Student: The target is a bacterial tRNA/rRNA methyltransferase SpoU type domain-containing protein.

Target sequence: MRETTFQVKSHDSPLSPEEFRKLPRHPIHVVLDNLRSAFNVGSIVRSADCARVQKVIFCGITAHPPNLKVIKTAMGAMDYVDWEYCPTTVQAVDKLKKEKVKVVGLEVTDASKPFDQVDYPSPIGLVVGNEALGISREVLEMTDEIVQIPMWGFKNSVNVAVAFGVVVFEVVRQYRDAGSLILDPCEKKNL

Starting minibinder sequence: SKLSPSEEFLVIVSATIVQFADKIVDIERELGGDEEKARRRAQEKLDEAADDIRDYAKDVGIDLAPFVPIFIERLAERLAERRAQ

Modelled complex:
């Protein structure tokens, strides 16, 4: 076997939890429209922490703290993500629109655009829907934009937590390209 | 919240029922040339929605049985509304 100099990193942020929670957030509001699976919810929360989102809004039947499955699958990320619960997704989206937040739905529809060909101005709301039912019709009608990840396989979609990860990091990429430097993952190493 | 637990449960599950009805109509419109496939896909979604509602009722400690007739009526009402559009 050839030699390697790779060293796998095993450390989370070098900041204390208190110091980390004070860091600024990307102005991304994540709206969970009646997700079925606590495992998908926890996985989304973990990705939302990694993307340093503004807030995660659990809507309707979506499992949320103190649900133990969500806490366990988030792998500790619940402590570093701001979140709230809202009884309906319509209420959550209505509030965001009143706050002048552009609302983007992640869904496969006849009106969806490729996720990487859409502008994500600051701030935005990103809505993901029920694994079986998708985003509710009323919520889709309230969105400013609907995006999809282009698929070339037999299936027309990937797992909702995977889809969220792909889209939220495209949003972060655009914010960084526009000079919105909130937290560079590589800067954690320099501390 | 200002709503009682039963009132909040009704609001939340009613939103799910509306979403399910809308999905049934979408399936019908997408697969209208294959009625058996459309019916099977709609039944699969019905079963999944029923499971989601049961799981939520269990999670919040509410007996689902008294609400079932209300939810059936709301499903029928939403289906009729959407099919007329």
């Amino acid at each position: 076997m050839r030699e390697t100099t790779f060293q796998v990193k095993s450390h989370d942020s070098p900041l204390s939890p208190e110091e980390f929670r004070k860091l600024p957030r990307h102005p991304i509001h994540v709206v969970l429209d009646n997700l079925r699976s606590a495992f998908n919810v926890g996985s989304i929360v973990r990705s939302a922490d990694c993307a340093r989102v503004q807030k995660v809004i659990f809507c309707g039947i979506t499992a949320h703290p103190p649900n133990l499955k969500v806490i366990k699958t988030a792998m500790g990320a619940m402590d570093y993500v701001d979140w709230e619960y809202c009884p309906t997704t319509v209420q959550a989206v209505d509030k965001l629109k009143k706050e002048k937040v552009k609302v983007v739905g992640l869904e496969v529809t006849d009106a969806s655009k490729p996720f990487d060909q859409v502008d994500y101005p600051s701030p935005i709301g990103l809505v993901v829907g029920n694994e079986a039912l998708g985003i509710s019709r009323e919520v889709l009608e309230m969105t400013d934009e609907i995006v999809q990840i282009p698929m070339w396989g037999f299936k027309n979609s990937v797992n909702v937590a995977v889809a969220f990860g792909v889209v939220v990091f495209e949003v972060v990429r655009q914010y960084r390209d526009a000079g919105s430097l909130i937290l560079d993952p590589c800067e954690k190493k320099n501390l | 919240s200002k709503l009682s637990p039963s009132e909040e449960f009704l609001v939340i599950v009613s939103a799910t029922i509306v979403q399910f009805a809308d999905k049934i109509v979408d399936i019908e419109r997408e697969l209208g040339g294959d009625e058996e496939k459309a019916r099977r896909r709609a039944q699969e979604k019905l079963d999944e929605a029923a499971d989601d509602i049961r799981d939520y009722a269990k999670d919040v400690g509410i007996d689902l049985a008294p609400f079932v007739p209300i939810f059936i009526e709301r499903l029928a009402e939403r289906l009729a509304e959407r099919r007329a559009q």

Tutor: All structures and effects on binding here are computed predictions, not measurements.

Student: Does the design with binder edit Tyr56→Leu, in helix 2, show enhanced affinity over the start?

Tutor: No, predicted affinity is diminished, so the start remains the current lead. Neither design is placed reliably on the target, so contacts cannot explain the difference.

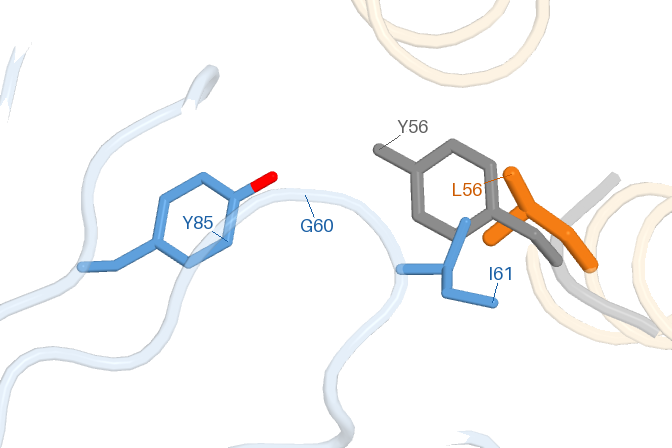
Binder edit Tyr56→Leu, with the old side chain in gray, the new one in orange, and target Gly60, Ile61 and Tyr85 in blue. Here and below, any dashes link polar atoms that lie close in one sampled model; the description keeps to bonds found in a majority of the models.

Student: Binder Thr16, in helix 1, likewise has no reliable contacts to read. Can you tell me whether Thr16→Phe improves or worsens binding?

Tutor: It greatly improves predicted binding, and this design becomes the current lead. The binder now takes a well-defined position, with Phe16 against target Asn34, Ile61 and Leu133. The large ring probably anchors it by covering the nonpolar isoleucine and leucine, a job poorly suited to small, polar threonine.

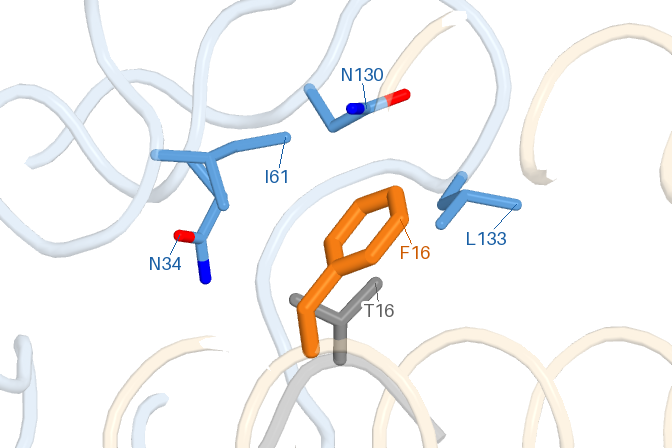
Binder edit Thr16→Phe beside target Asn34, Ile61, Asn130 and Leu133.

Student: Binder Lys23, in helix 1, rests on target Leu133. What is the impact of Lys23→Leu on binding strength?

Tutor: Predicted binding strength decreases, so lysine stays. Leucine still meets Leu133. Elsewhere, binder Glu48 gains a salt bridge to target Arg36 and contact with target Ala132, and binder Asp52 gains a hydrogen bond to target Asn130. However, binder Gln19 loses its hydrogen bond to target Asp33, which may outweigh those gains.

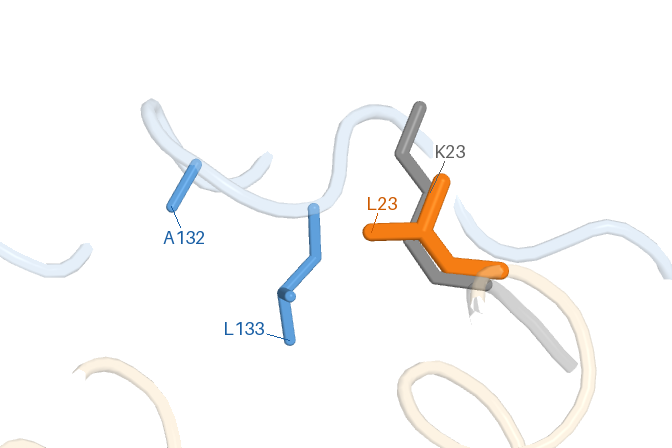
Binder edit Lys23→Leu beside target Ala132 and Leu133.

Student: Binder Phe67, in helix 3, makes no lasting target contact. Does Phe67→Val enhance affinity over the current lead?

Tutor: No, modelled affinity is diminished, and phenylalanine stays. Valine does not engage the target either. The larger ring may support the binder's own fold.

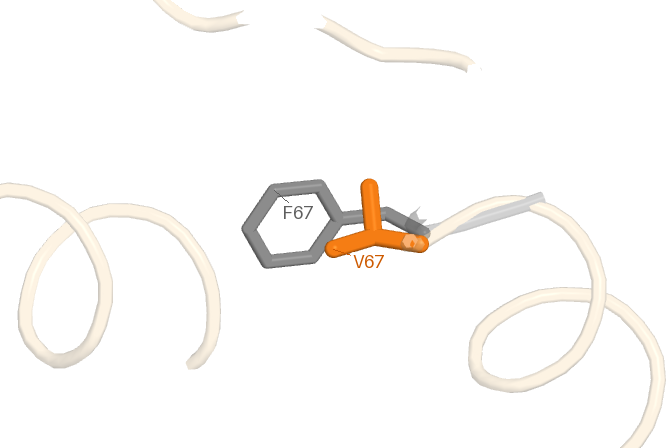
Binder edit Phe67→Val, with no target residue near enough to draw.

Student: Binder Ile17, in helix 1, also lacks a consistent target partner. Does Ile17→Val improve or worsen binding?

Tutor: Neither; it looks neutral in the prediction and is not carried forward. Valine also has no consistent partner, and losing a methyl group here seems to matter little.

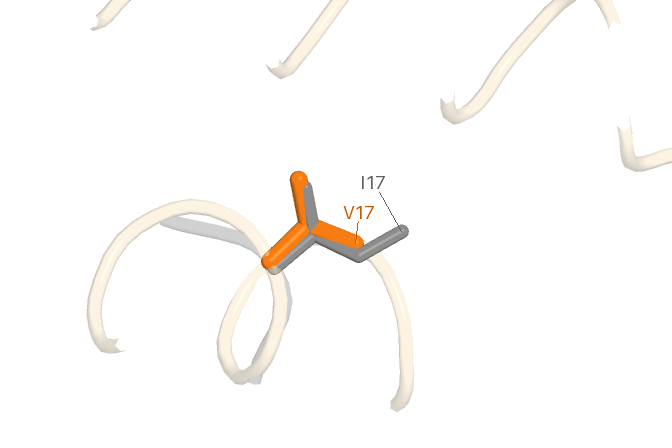
Binder edit Ile17→Val, with no target residue close enough to show.

Student: Binder Phe16 lies against target Asn34, Ile61 and Leu133. How does Phe16→Val affect binding strength?

Tutor: Computed binding strength decreases, so phenylalanine stays. Valine keeps Asn34 and Ile61 but loses Leu133, although binder Glu48 picks up target Ala132. Valine and threonine are similar in size and both trail phenylalanine, suggesting that this position needs reach as well as nonpolar character.

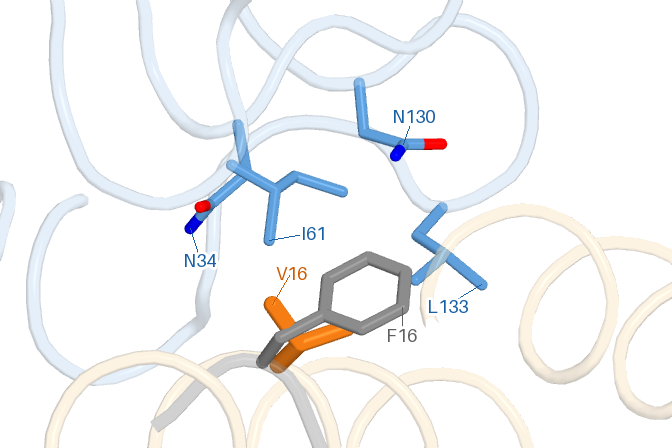
Binder edit Phe16→Val beside target Asn34, Ile61, Asn130 and Leu133.

Student: Binder Glu48, in helix 2, leans on target Arg36. Does the Glu48→Asp design show enhanced affinity?

Tutor: No, predicted affinity is comparable, and the current lead keeps glutamate. Aspartate holds the contact and adds a salt bridge to Arg36. Such a pair may bring little net benefit, because both charges give up some interaction with water.

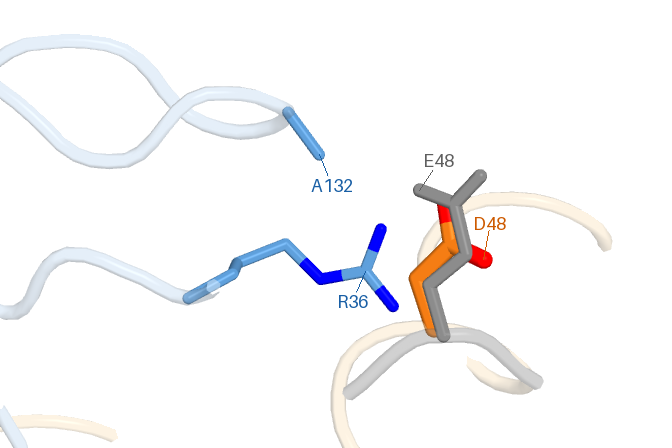
Binder edit Glu48→Asp beside target Arg36 and Ala132.

Student: Binder Asp22, in helix 1, touches Arg137 in a target helix. Does Asp22→Trp improve or worsen binding?

Tutor: It worsens predicted binding, so aspartate stays. Tryptophan still touches Arg137, but binder Arg82 no longer does. The acid may help these two positive side chains sit together, whereas a bulky neutral ring could crowd one away.

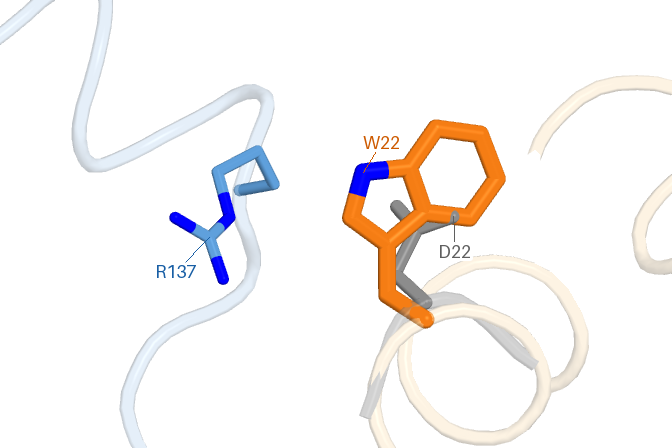
Binder edit Asp22→Trp beside target Arg137.

Student: Binder Ala15, in helix 1, just grazes target Thr88. What does Ala15→Val do to binding strength?

Tutor: Binding strength is expected to decrease, and alanine stays. Valine also only brushes Thr88, while binder Gln19 loses its hydrogen bond to target Asp33. Extra bulk may shift how the helix sits.

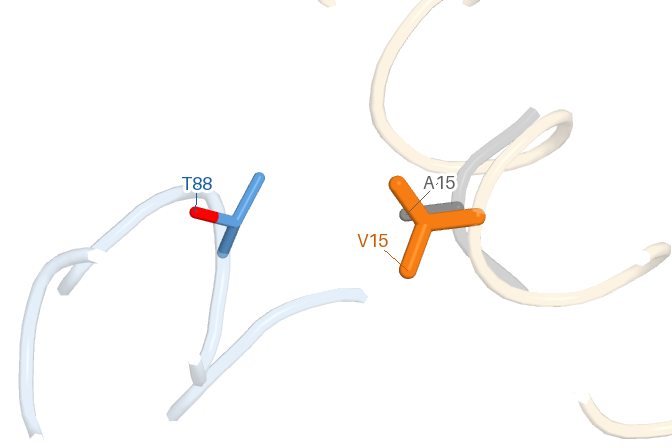
Binder edit Ala15→Val beside target Thr88.

Student: Binder Gln19, in helix 1, hydrogen-bonds to target Asp33, Asn34 and the Gly134 backbone, and lies against target Leu133 and Ser136. Does Gln19→Tyr enhance affinity?

Tutor: No, predicted affinity is sharply diminished, so glutamine stays. Tyrosine keeps the backbone bond and touches target Asn34, Asn130, Leu133 and Ser136, but the hydrogen bonds to Asp33 and Asn34 disappear. Gains elsewhere do not compensate: binder Lys45 meets target Leu133, and binder Asp52 touches target Ile61 and hydrogen-bonds to target Asn130. Glutamine's compact amide both donates and accepts hydrogen bonds, and probably fits this polar site in a way the rigid ring cannot.

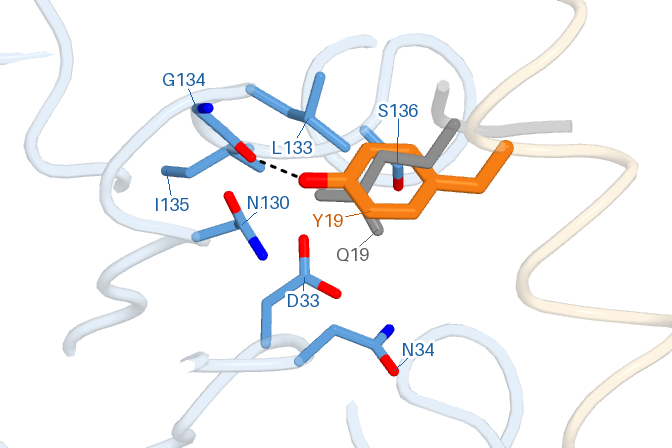
Binder edit Gln19→Tyr among target Asp33, Asn34, Asn130, Leu133, Gly134, Ile135 and Ser136.

Student: Binder Lys45, in helix 2, hydrogen-bonds to the backbone of target Ala132. Does Lys45→Asp improve or worsen binding?

Tutor: It worsens modelled binding, and lysine stays. Aspartate has no lasting hold on the target. It is probably too short to reach this loop, and it cannot donate a hydrogen bond to a backbone carbonyl as lysine can.

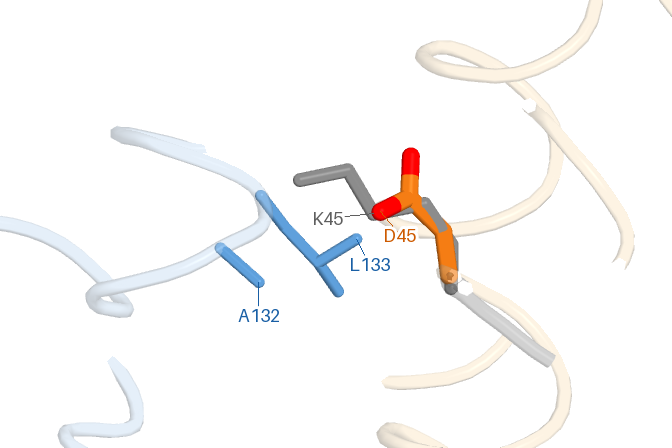
Binder edit Lys45→Asp beside target Ala132 and Leu133.

Student: Binder Asp52, in helix 2, sits against target Arg36 and forms a salt bridge with it. What is the impact of Asp52→Trp?

Tutor: Predicted binding strength decreases, so aspartate stays. Tryptophan touches target Arg36, Asn130 and Ala132 but cannot form the bridge. Arg36 changes partners, gaining salt bridges to binder Asp55 and Asp59 and contact with binder Tyr56, while losing binder Glu48. The original charge pairing seems to suit this loop better than the rearranged one.

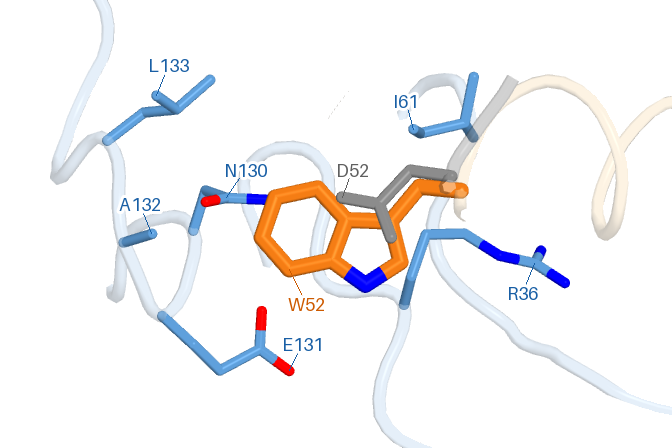
Binder edit Asp52→Trp among target Arg36, Ile61, Asn130, Glu131, Ala132 and Leu133.

Student: Back at binder Ala15, which skims target Thr88, does Ala15→Leu enhance affinity over the current lead?

Tutor: No, computed affinity is diminished, and alanine stays again. Leucine does settle against Thr88, yet the fuller contact does not pay. With valine also worse, this position appears to prefer a small side chain.

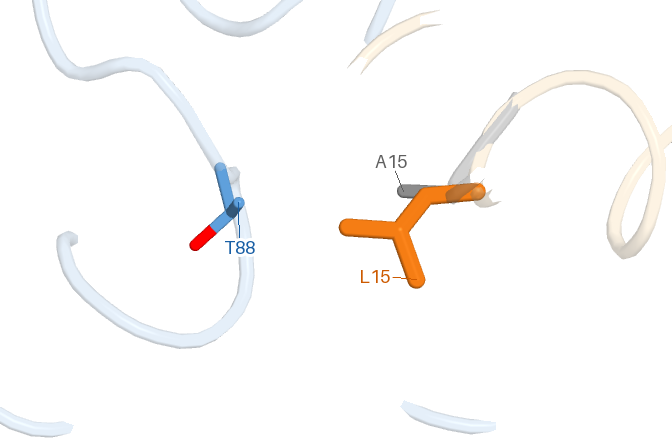
Binder edit Ala15→Leu beside target Thr88.

Student: Binder Ile12, in helix 1, contacts target loop residues Gly60 and Pro87. Does Ile12→Val improve or worsen binding?

Tutor: It improves predicted binding, and this design, which retains Phe16, becomes the current lead. Valine keeps both contacts and adds target Ile61, while binder Glu8 now reaches target Pro87. The shorter side chain may let the helix nestle closer to these loops.

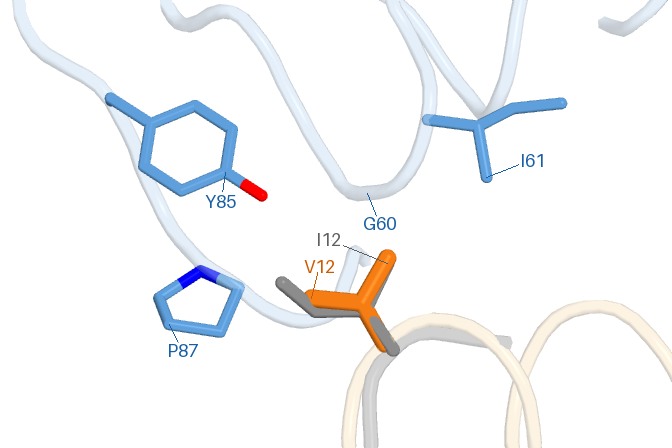
Binder edit Ile12→Val beside target Gly60, Ile61, Tyr85 and Pro87.

Student: Binder Phe20, in helix 1, presses on target Leu133. How does Phe20→Leu affect binding strength?

Tutor: Predicted binding strength increases, and the edit joins the current lead. Leucine touches the same target residue, so the contacts alone do not explain the gain. A smaller nonpolar side chain may simply fit more comfortably.

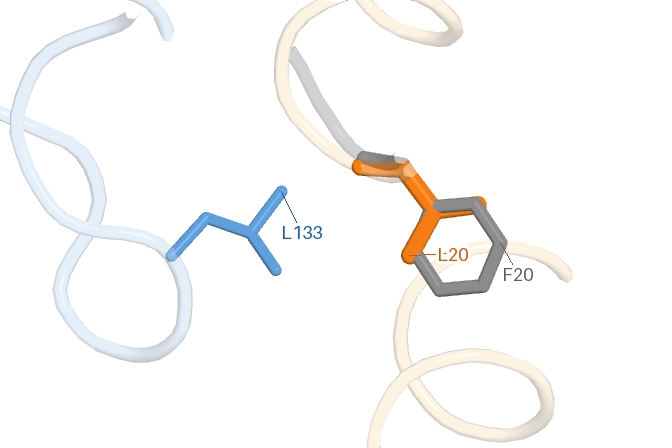
Binder edit Phe20→Leu beside target Leu133.

Student: Which design is best overall?

Tutor: The one combining Thr16→Phe, Ile12→Val and Phe20→Leu. It has a confidently modelled interface and is predicted to bind far better than the start.

Its sequence is: SKLSPSEEFLVVVSAFIVQLADKIVDIERELGGDEEKARRRAQEKLDEAADDIRDYAKDVGIDLAPFVPIFIERLAERLAERRAQ

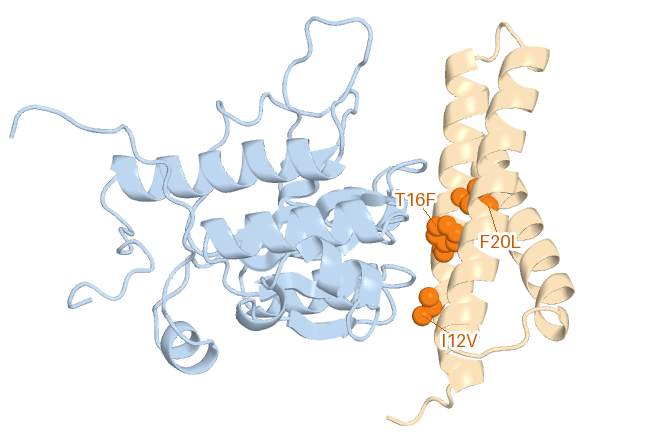
The final complex, with the target in pale blue, the binder in pale orange, and side chains that differ from the start as orange spheres.

Student: What does this target want from a binder?

Tutor: The predictions favor a helix 1 with nonpolar side chains sized to the target's loops. On the binder, that means a large ring at position 16 spanning target Ile61 and Leu133, a compact valine at 12 against target Gly60, Ile61 and Pro87, and leucine at 20 on target Leu133. Among them belongs binder Gln19, whose amide hydrogen-bonds to target Asp33, Asn34 and Gly134.

Around this core, they favor charged binder residues: Lys45 reaching the target Ala132 backbone, Asp52 and either acid at 48 beside target Arg36, Asp22 beside target Arg137, and Lys23 along target Leu133. They also favor keeping binder Tyr56, which meets target Ile61 in the final design, and binder Phe67, despite its lack of a target partner.

They argue against enlarging binder Ala15 or putting bulky aromatics at polar binder positions 19, 22 and 52. Several designs gain contacts yet lose predicted affinity, so a new contact should be weighed against the hydrogen bonds and charge pairs it disturbs.